The target was the PpiC domain of the chaperone SurA from Vibrio parahaemolyticus serotype O3:K6. The site spanned strands bearing aromatic and polar side chains, together with adjoining helices and loops that mixed charged and nonpolar residues.

Target sequence: TVQYKIGHIQLRFTDGQDKSEVEAQAKALVKKLNDGADFTEMAYTYSKGPKALQGGDWGWMRKEEMPTIFADQIKMQNKGSIIGPFRSGVGFHILKIED

Starting minibinder, 94 residues: SYEAKLYSIADTMTYEASLFLEGLDGGDINLSEDEAVEKMVKSFRRMQKRAGSLNPSFAKEFQAIIEKRLLELKKKAGPPGARVFDRFIARIRQ

Folding the sequences together gives this model.
Amino acid sequence: TVQYKIGHIQLRFTDGQDKSEVEAQAKALVKKLNDGADFTEMAYTYSKGPKALQGGDWGWMRKEEMPTIFADQIKMQNKGSIIGPFRSGVGFHILKIED
Amino acid sequence: SYEAKLYSIADTMTYEASLFLEGLDGGDINLSEDEAVEKMVKSFRRMQKRAGSLNPSFAKEFQAIIEKRLLELKKKAGPPGARVFDRFIARIRQ
């Protein structure tokens, strides 16, 4: 069974902040990550997700074991890459899929 | 341990539920209350089945854990999220 090692960053909508500004922040963060920034450090700094204090590390998971919004974003061709940003009701998300 | 895996599955369901319940109150997603209930029930049943495959008694334990944890999420939710929570609970208790 195929497993994925998942890193996750969640940027959160806040009262009074334009949601397009959160989107821009998420896009800028994806660019930093694609340019070589350390995913774990970016998660510590910016993430409001549940694994933020563990550097965004969700560990090894099968698709049926992860939140649906993560599973829906993952294709076999995405291994080794940064996925996102993608929107939810609470903010924007970024995934790192490690081999 | 199988018990640790049960709680990991519960953590995942709890997080997914928070995305729906909080998203209805403050998010800008095109999701109706009906759709949120259906998605939460589907996710719950999928993860309940996963828990039960580890140990048959875990299906019932999973439901008990989720009801307790999601009650805490309801306390932080606004009216749309609270209504979705109530409907979700009614559906999984059937």

All structures and binding changes described here were computed, not observed. Each variant was compared with the parent sequence, meaning the best design up to that point.

## Variant 1: Y15V

Binder Y15, in helix 1, lay against target H8, P50, W58, P67 and F70 and hydrogen-bonded to Q10. When Y15V was applied, predicted binding fell sharply, and the parent sequence was kept. No reliable complex emerged. Valine probably could not fill the ring's space, and it lacked a hydroxyl for Q10.

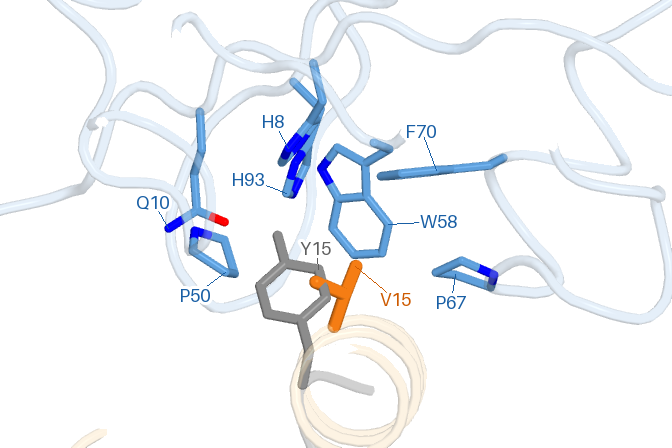
Y15V, with the old side chain in gray, the new one in orange, and target residues including Q10, W58 and F70 in blue. The close-ups each come from a single predicted structure, whose polar contacts are dashed; the text goes by what most predictions agree on, which may be fewer bonds.

## Variant 2: I9Y and D28N

Binder I9, in helix 1, had no stable target contact, and loop residue D28 only grazed target G89. The predicted outcome of I9Y with D28N was an improvement, and both were carried forward. Y9 packed against and hydrogen-bonded to target E65. N28 rested on target F13, K19 and G89 and hydrogen-bonded to K19, R87 and G89. Binder M47 and R50 gained contacts, while G26 lost its bond to target K19. A better-anchored loop may have helped, but this comparison did not separate the swaps.

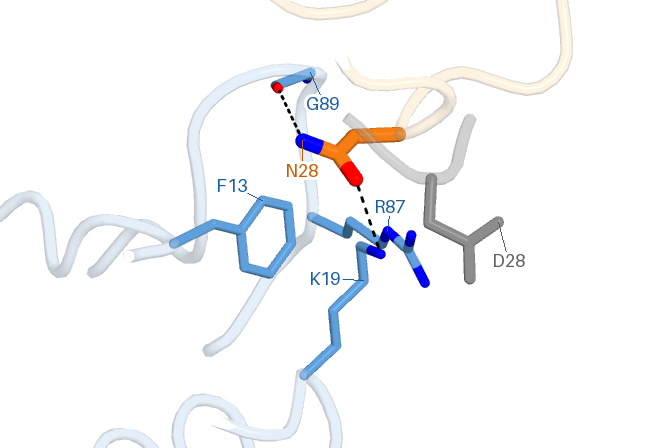
D28N with target F13, K19, R87 and G89.

## Variant 3: G23N and R50E

Binder G23, in helix 1, brushed target G89, while R50, in helix 2, formed salt bridges with target E64 and E65 near the like-charged R62. In the G23N and R50E variant, the modelled interaction was greatly weakened, and neither swap was kept. N23 bonded to the target G89 backbone, and E50 paired with target R62 but sat near E65. Binder Y15 and N28 lost packing against target H8 and F13, respectively. Repulsion from E65 was a plausible cause, although N23 could also have contributed.

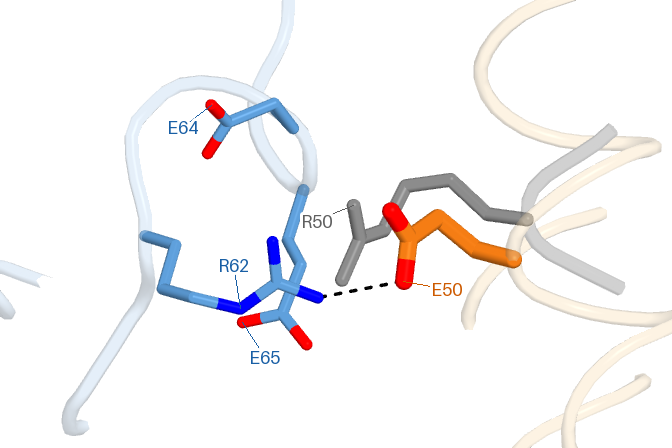
R50E with target R62, E64 and E65.

## Variant 4: T12S

Binder T12, in helix 1, rested on target M66 and P67. Upon T12S, the complex was predicted to form more readily, and this became the parent sequence. S12 kept both contacts and added a hydrogen bond to the target E65 backbone. Removing the methyl group may have let the hydroxyl turn toward the main chain.

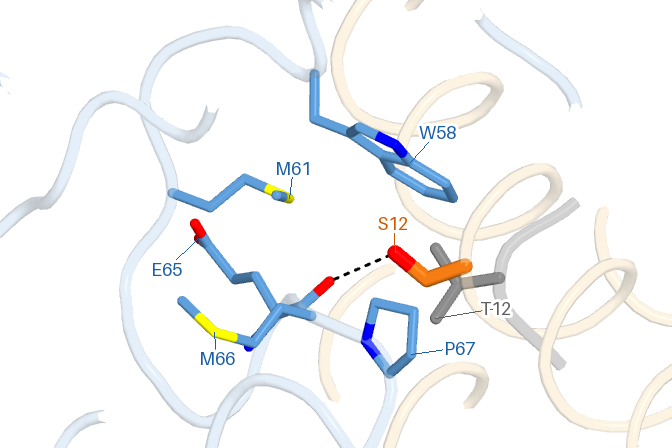
T12S with target W58, M61, E65, M66 and P67.

## Variant 5: Y15R

Binder Y15 still contacted target H8, P50, W58 and F70 and bonded to Q10. With Y15R, the binder ended up binding far worse in the prediction, and the swap was dropped. The binder could not be placed with confidence. A long, charged side chain was apparently a poor substitute for a ring in these largely nonpolar surroundings.

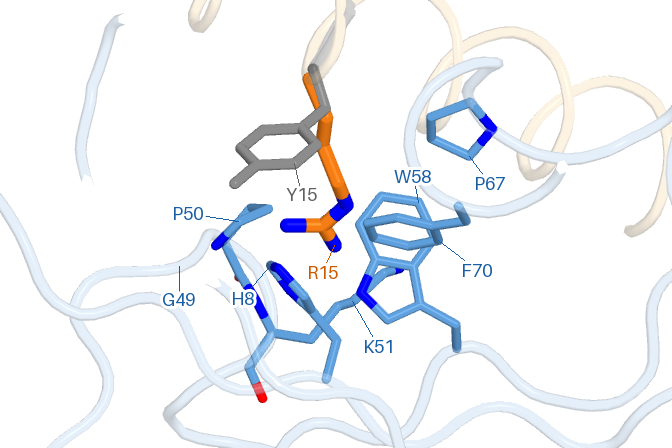
Y15R, overlaid on the parent's pose, with target residues including H8, P50, W58 and F70.

## Variant 6: F85T

Binder F85, in helix 4, made no lasting contact with the target. When F85T was applied, predicted binding went up, and the swap was retained. T85 made no lasting contact either, and binder M47 lost its packing against target E65. The contacts did not explain the gain.

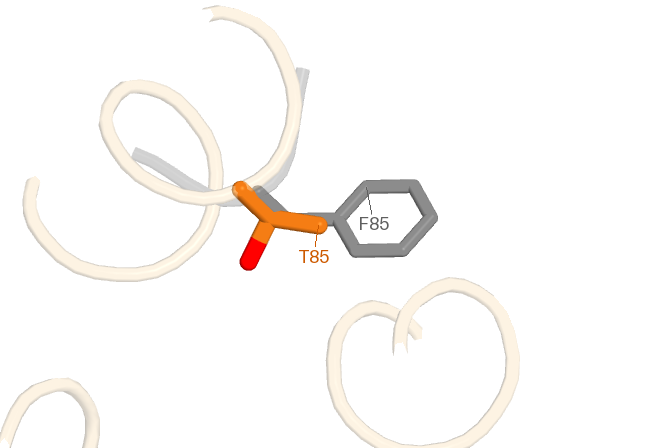
F85T, with no target residue close enough to draw.

## Variant 7: Y15R and R46E

Binder Y15 held the same contacts as before, and R46, in helix 2, lay against target E64 and bonded to the E64 and M66 backbones. The computed outcome of Y15R with R46E was a steep decline, so the parent sequence stood. No dependable binding geometry was found. Y15R alone had already been damaging, which left the effect of R46E unresolved.

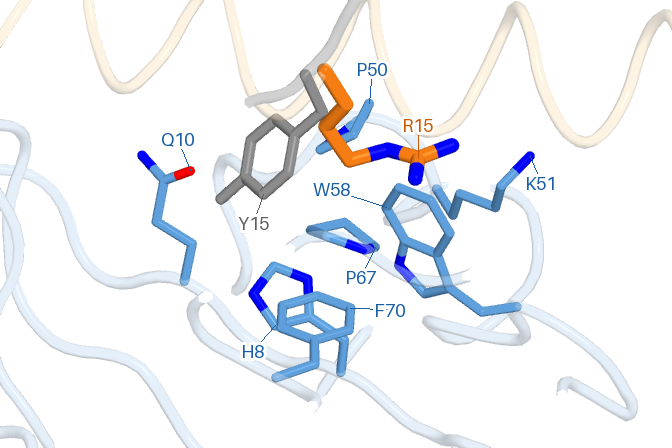
Y15R, overlaid on the parent's pose, with target residues including Q10, P50, W58 and F70.

## Variant 8: E72A

Binder E72, in helix 3, had no consistent partner on the target. In the E72A variant, the predicted interaction was essentially preserved, and the parent sequence stayed. A72 also lacked a partner, which probably explained the indifference.

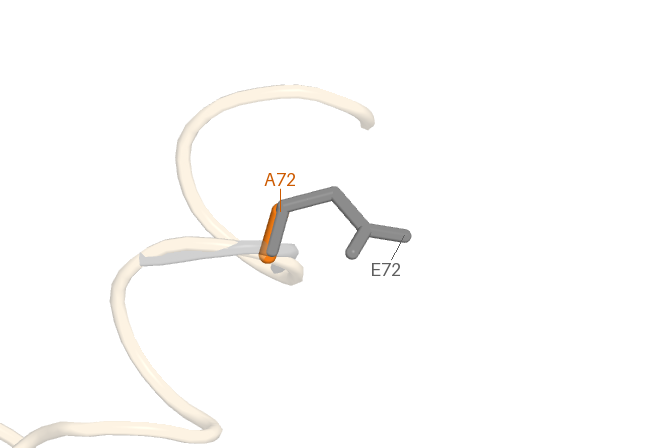
E72A, with no target residue within drawing range.

## Variant 9: S43A

Binder S43, in helix 2, hydrogen-bonded to target T68. Upon S43A, the complex was expected to form about as readily, and the swap was not adopted. Alanine lost the bond, which seemed dispensable, perhaps because binder E16 also engaged T68.

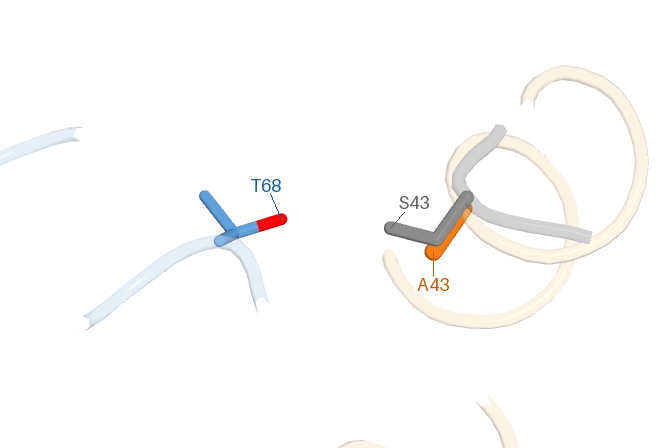
S43A with target T68.

## Variant 10: Y9I

Binder Y9 packed against and hydrogen-bonded to target E65. With Y9I, which restored the starting residue, the binder ended up with better predicted binding and became the parent sequence. I9 kept only the packing. Binder K5 now touched target E65, bonded to the W60 backbone and no longer sat near the like-charged R62. Binder R46 gained a bond to the target K63 backbone, while R50 lost its salt bridge to target E64. The smaller side chain may have made room for K5. The result also suggested that D28N had driven the gain in variant 2.

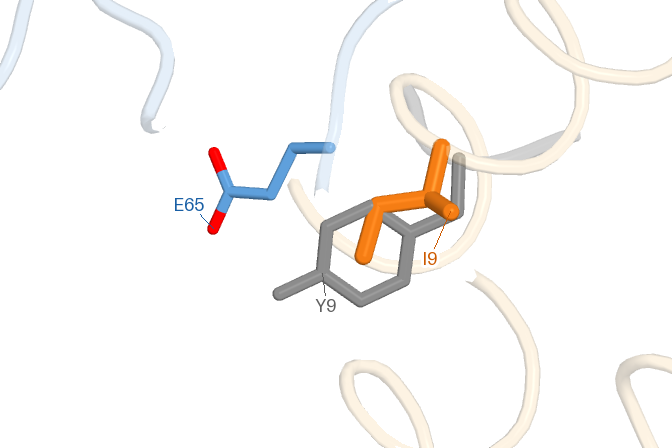
Y9I with target E65.

## Variant 11: M47K

Binder M47, in helix 2, only skimmed target E64, M66 and P67. When M47K was applied, predicted binding stayed roughly flat, and methionine was kept. K47 bonded to the target M66 backbone and binder Y15 regained contact with target P67, but binder R46 lost its bonds to the target backbone. These gains and losses may have cancelled.

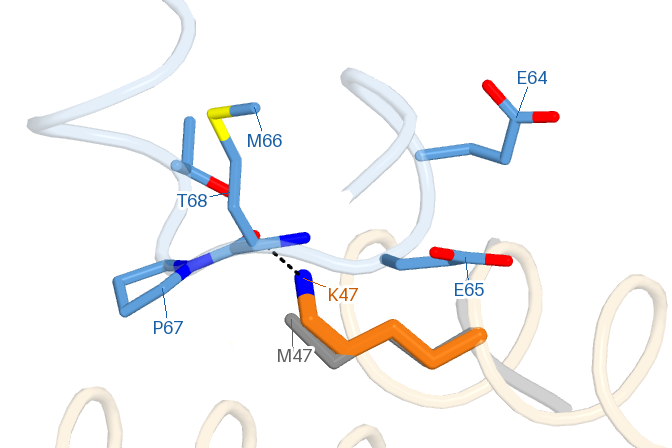
M47K with target E64 through T68.

## Variant 12: S12G and E22I

Binder S12 bonded to the target E65 backbone and rested on M66 and P67. Binder E22, also in helix 1, formed a salt bridge with target R12 and touched V90. The predicted outcome of S12G with E22I was a decline, and both were discarded. G12 only grazed target W58 and P67, while I22 kept the V90 contact without the salt bridge. Either lost polar interaction, or glycine's poor helix propensity, could have been responsible.

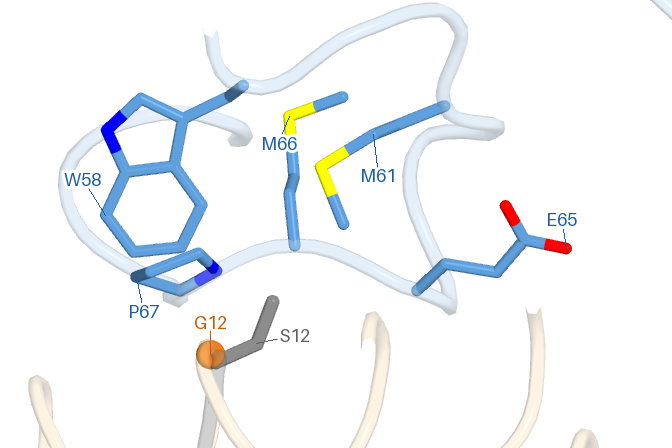
S12G with target W58, M61, E65, M66 and P67.

## Variant 13: R50V

Binder R50 lay against target R62, E64 and E65, forming a salt bridge with E65. In the R50V variant, the modelled interaction was about as strong, and the parent sequence remained. V50 still packed against E64 and E65, although binder R46 lost its bond to target K63. Relief of repulsion from R62 may have offset the missing salt bridge.

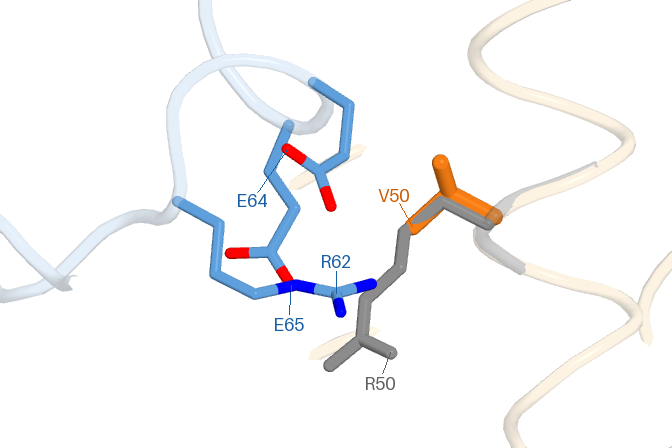
R50V with target R62, E64 and E65.

## Variant 14: Y2L

Binder Y2, early in helix 1, had no persistent target contact. Upon Y2L, the complex was predicted to form about as readily, and tyrosine stayed. L2 likewise made none, consistent with a position outside the interface.

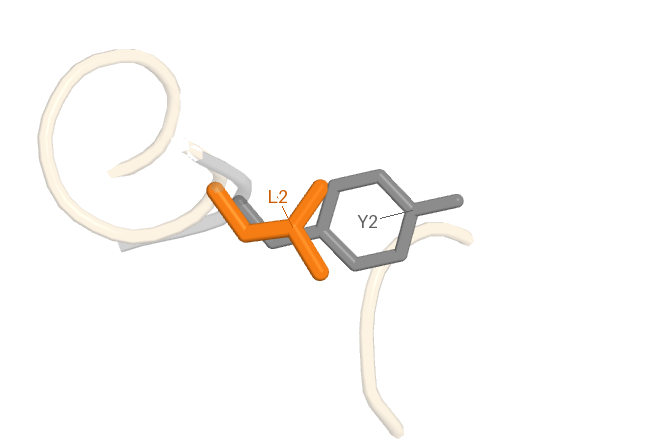
Y2L, with no target residue near enough to show.

## Variant 15: D11E and L19I

In helix 1, binder D11 formed a salt bridge with target K51, and L19 lay against target I69 and V90. With D11E and L19I, computed binding ended up much as before, and neither was carried forward. E11 and I19 kept the same partners, probably because the charge and nonpolar character were conserved.

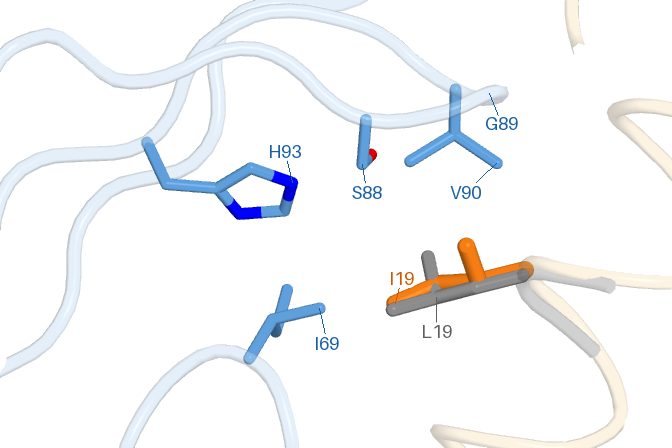
L19I with target residues including I69, V90 and H93.

## Variant 16: R46K

Binder R46 packed against target E64 and hydrogen-bonded to T68 and the backbones of K63, E64 and M66. When R46K was applied, predicted binding stayed about level, and arginine was retained. K46 kept the E64 packing and T68 bond, and binder L19 gained contact with target H93. The lost backbone bonds therefore appeared nonessential.

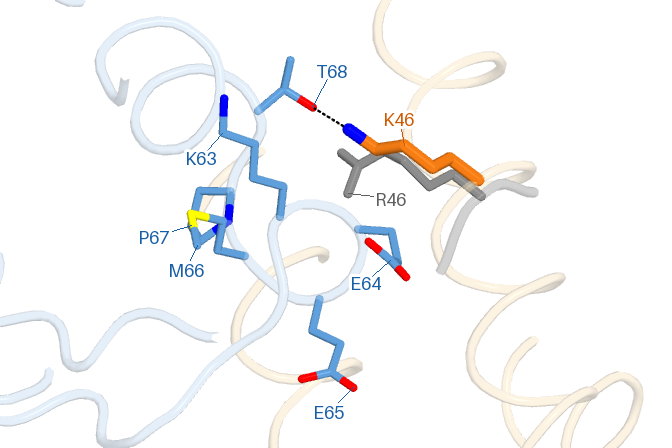
R46K with target K63 through T68.

## Final design and target preferences

The best design was variant 10, which differed from the start by T12S, D28N and F85T. It was predicted to bind far better than the start, with a confidently modelled interface.

Final sequence: SYEAKLYSIADSMTYEASLFLEGLDGGNINLSEDEAVEKMVKSFRRMQKRAGSLNPSFAKEFQAIIEKRLLELKKKAGPPGARVTDRFIARIRQ

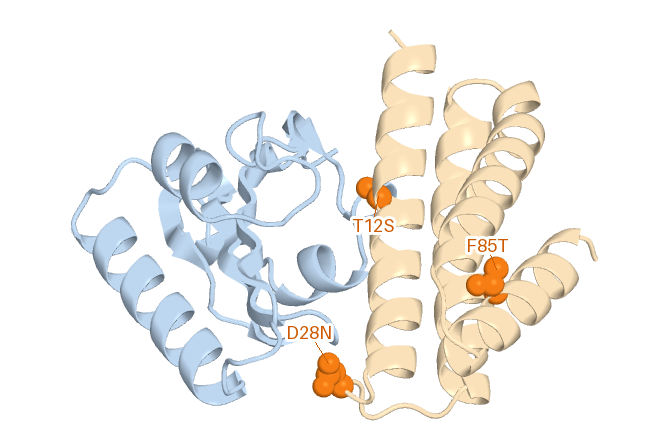
The final complex, with the target in pale blue, the binder in pale orange, and side chains differing from the start as orange spheres.

The predictions favored an interface built on binder helix 1, with tyrosine at position 15 against target H8, P50, W58 and F70 and bonded to Q10. They preferred serine to threonine at binder position 12, beside the target E65 backbone, and isoleucine to tyrosine at position 9. The favored binder also had acids at 11 and 22 facing target K51 and R12, E16 bonded to target T68, and a branched nonpolar residue at 19. Asparagine at binder position 28 probably helped anchor the loop, while threonine at 85 helped without evident contact.

Binder helix 2 was more permissive, tolerating S43A, R46K, M47K and R50V individually. The predictions argued most clearly against valine or arginine at binder position 15. They also disfavored G23N with R50E and, less strongly, S12G with E22I, although neither pair was separated.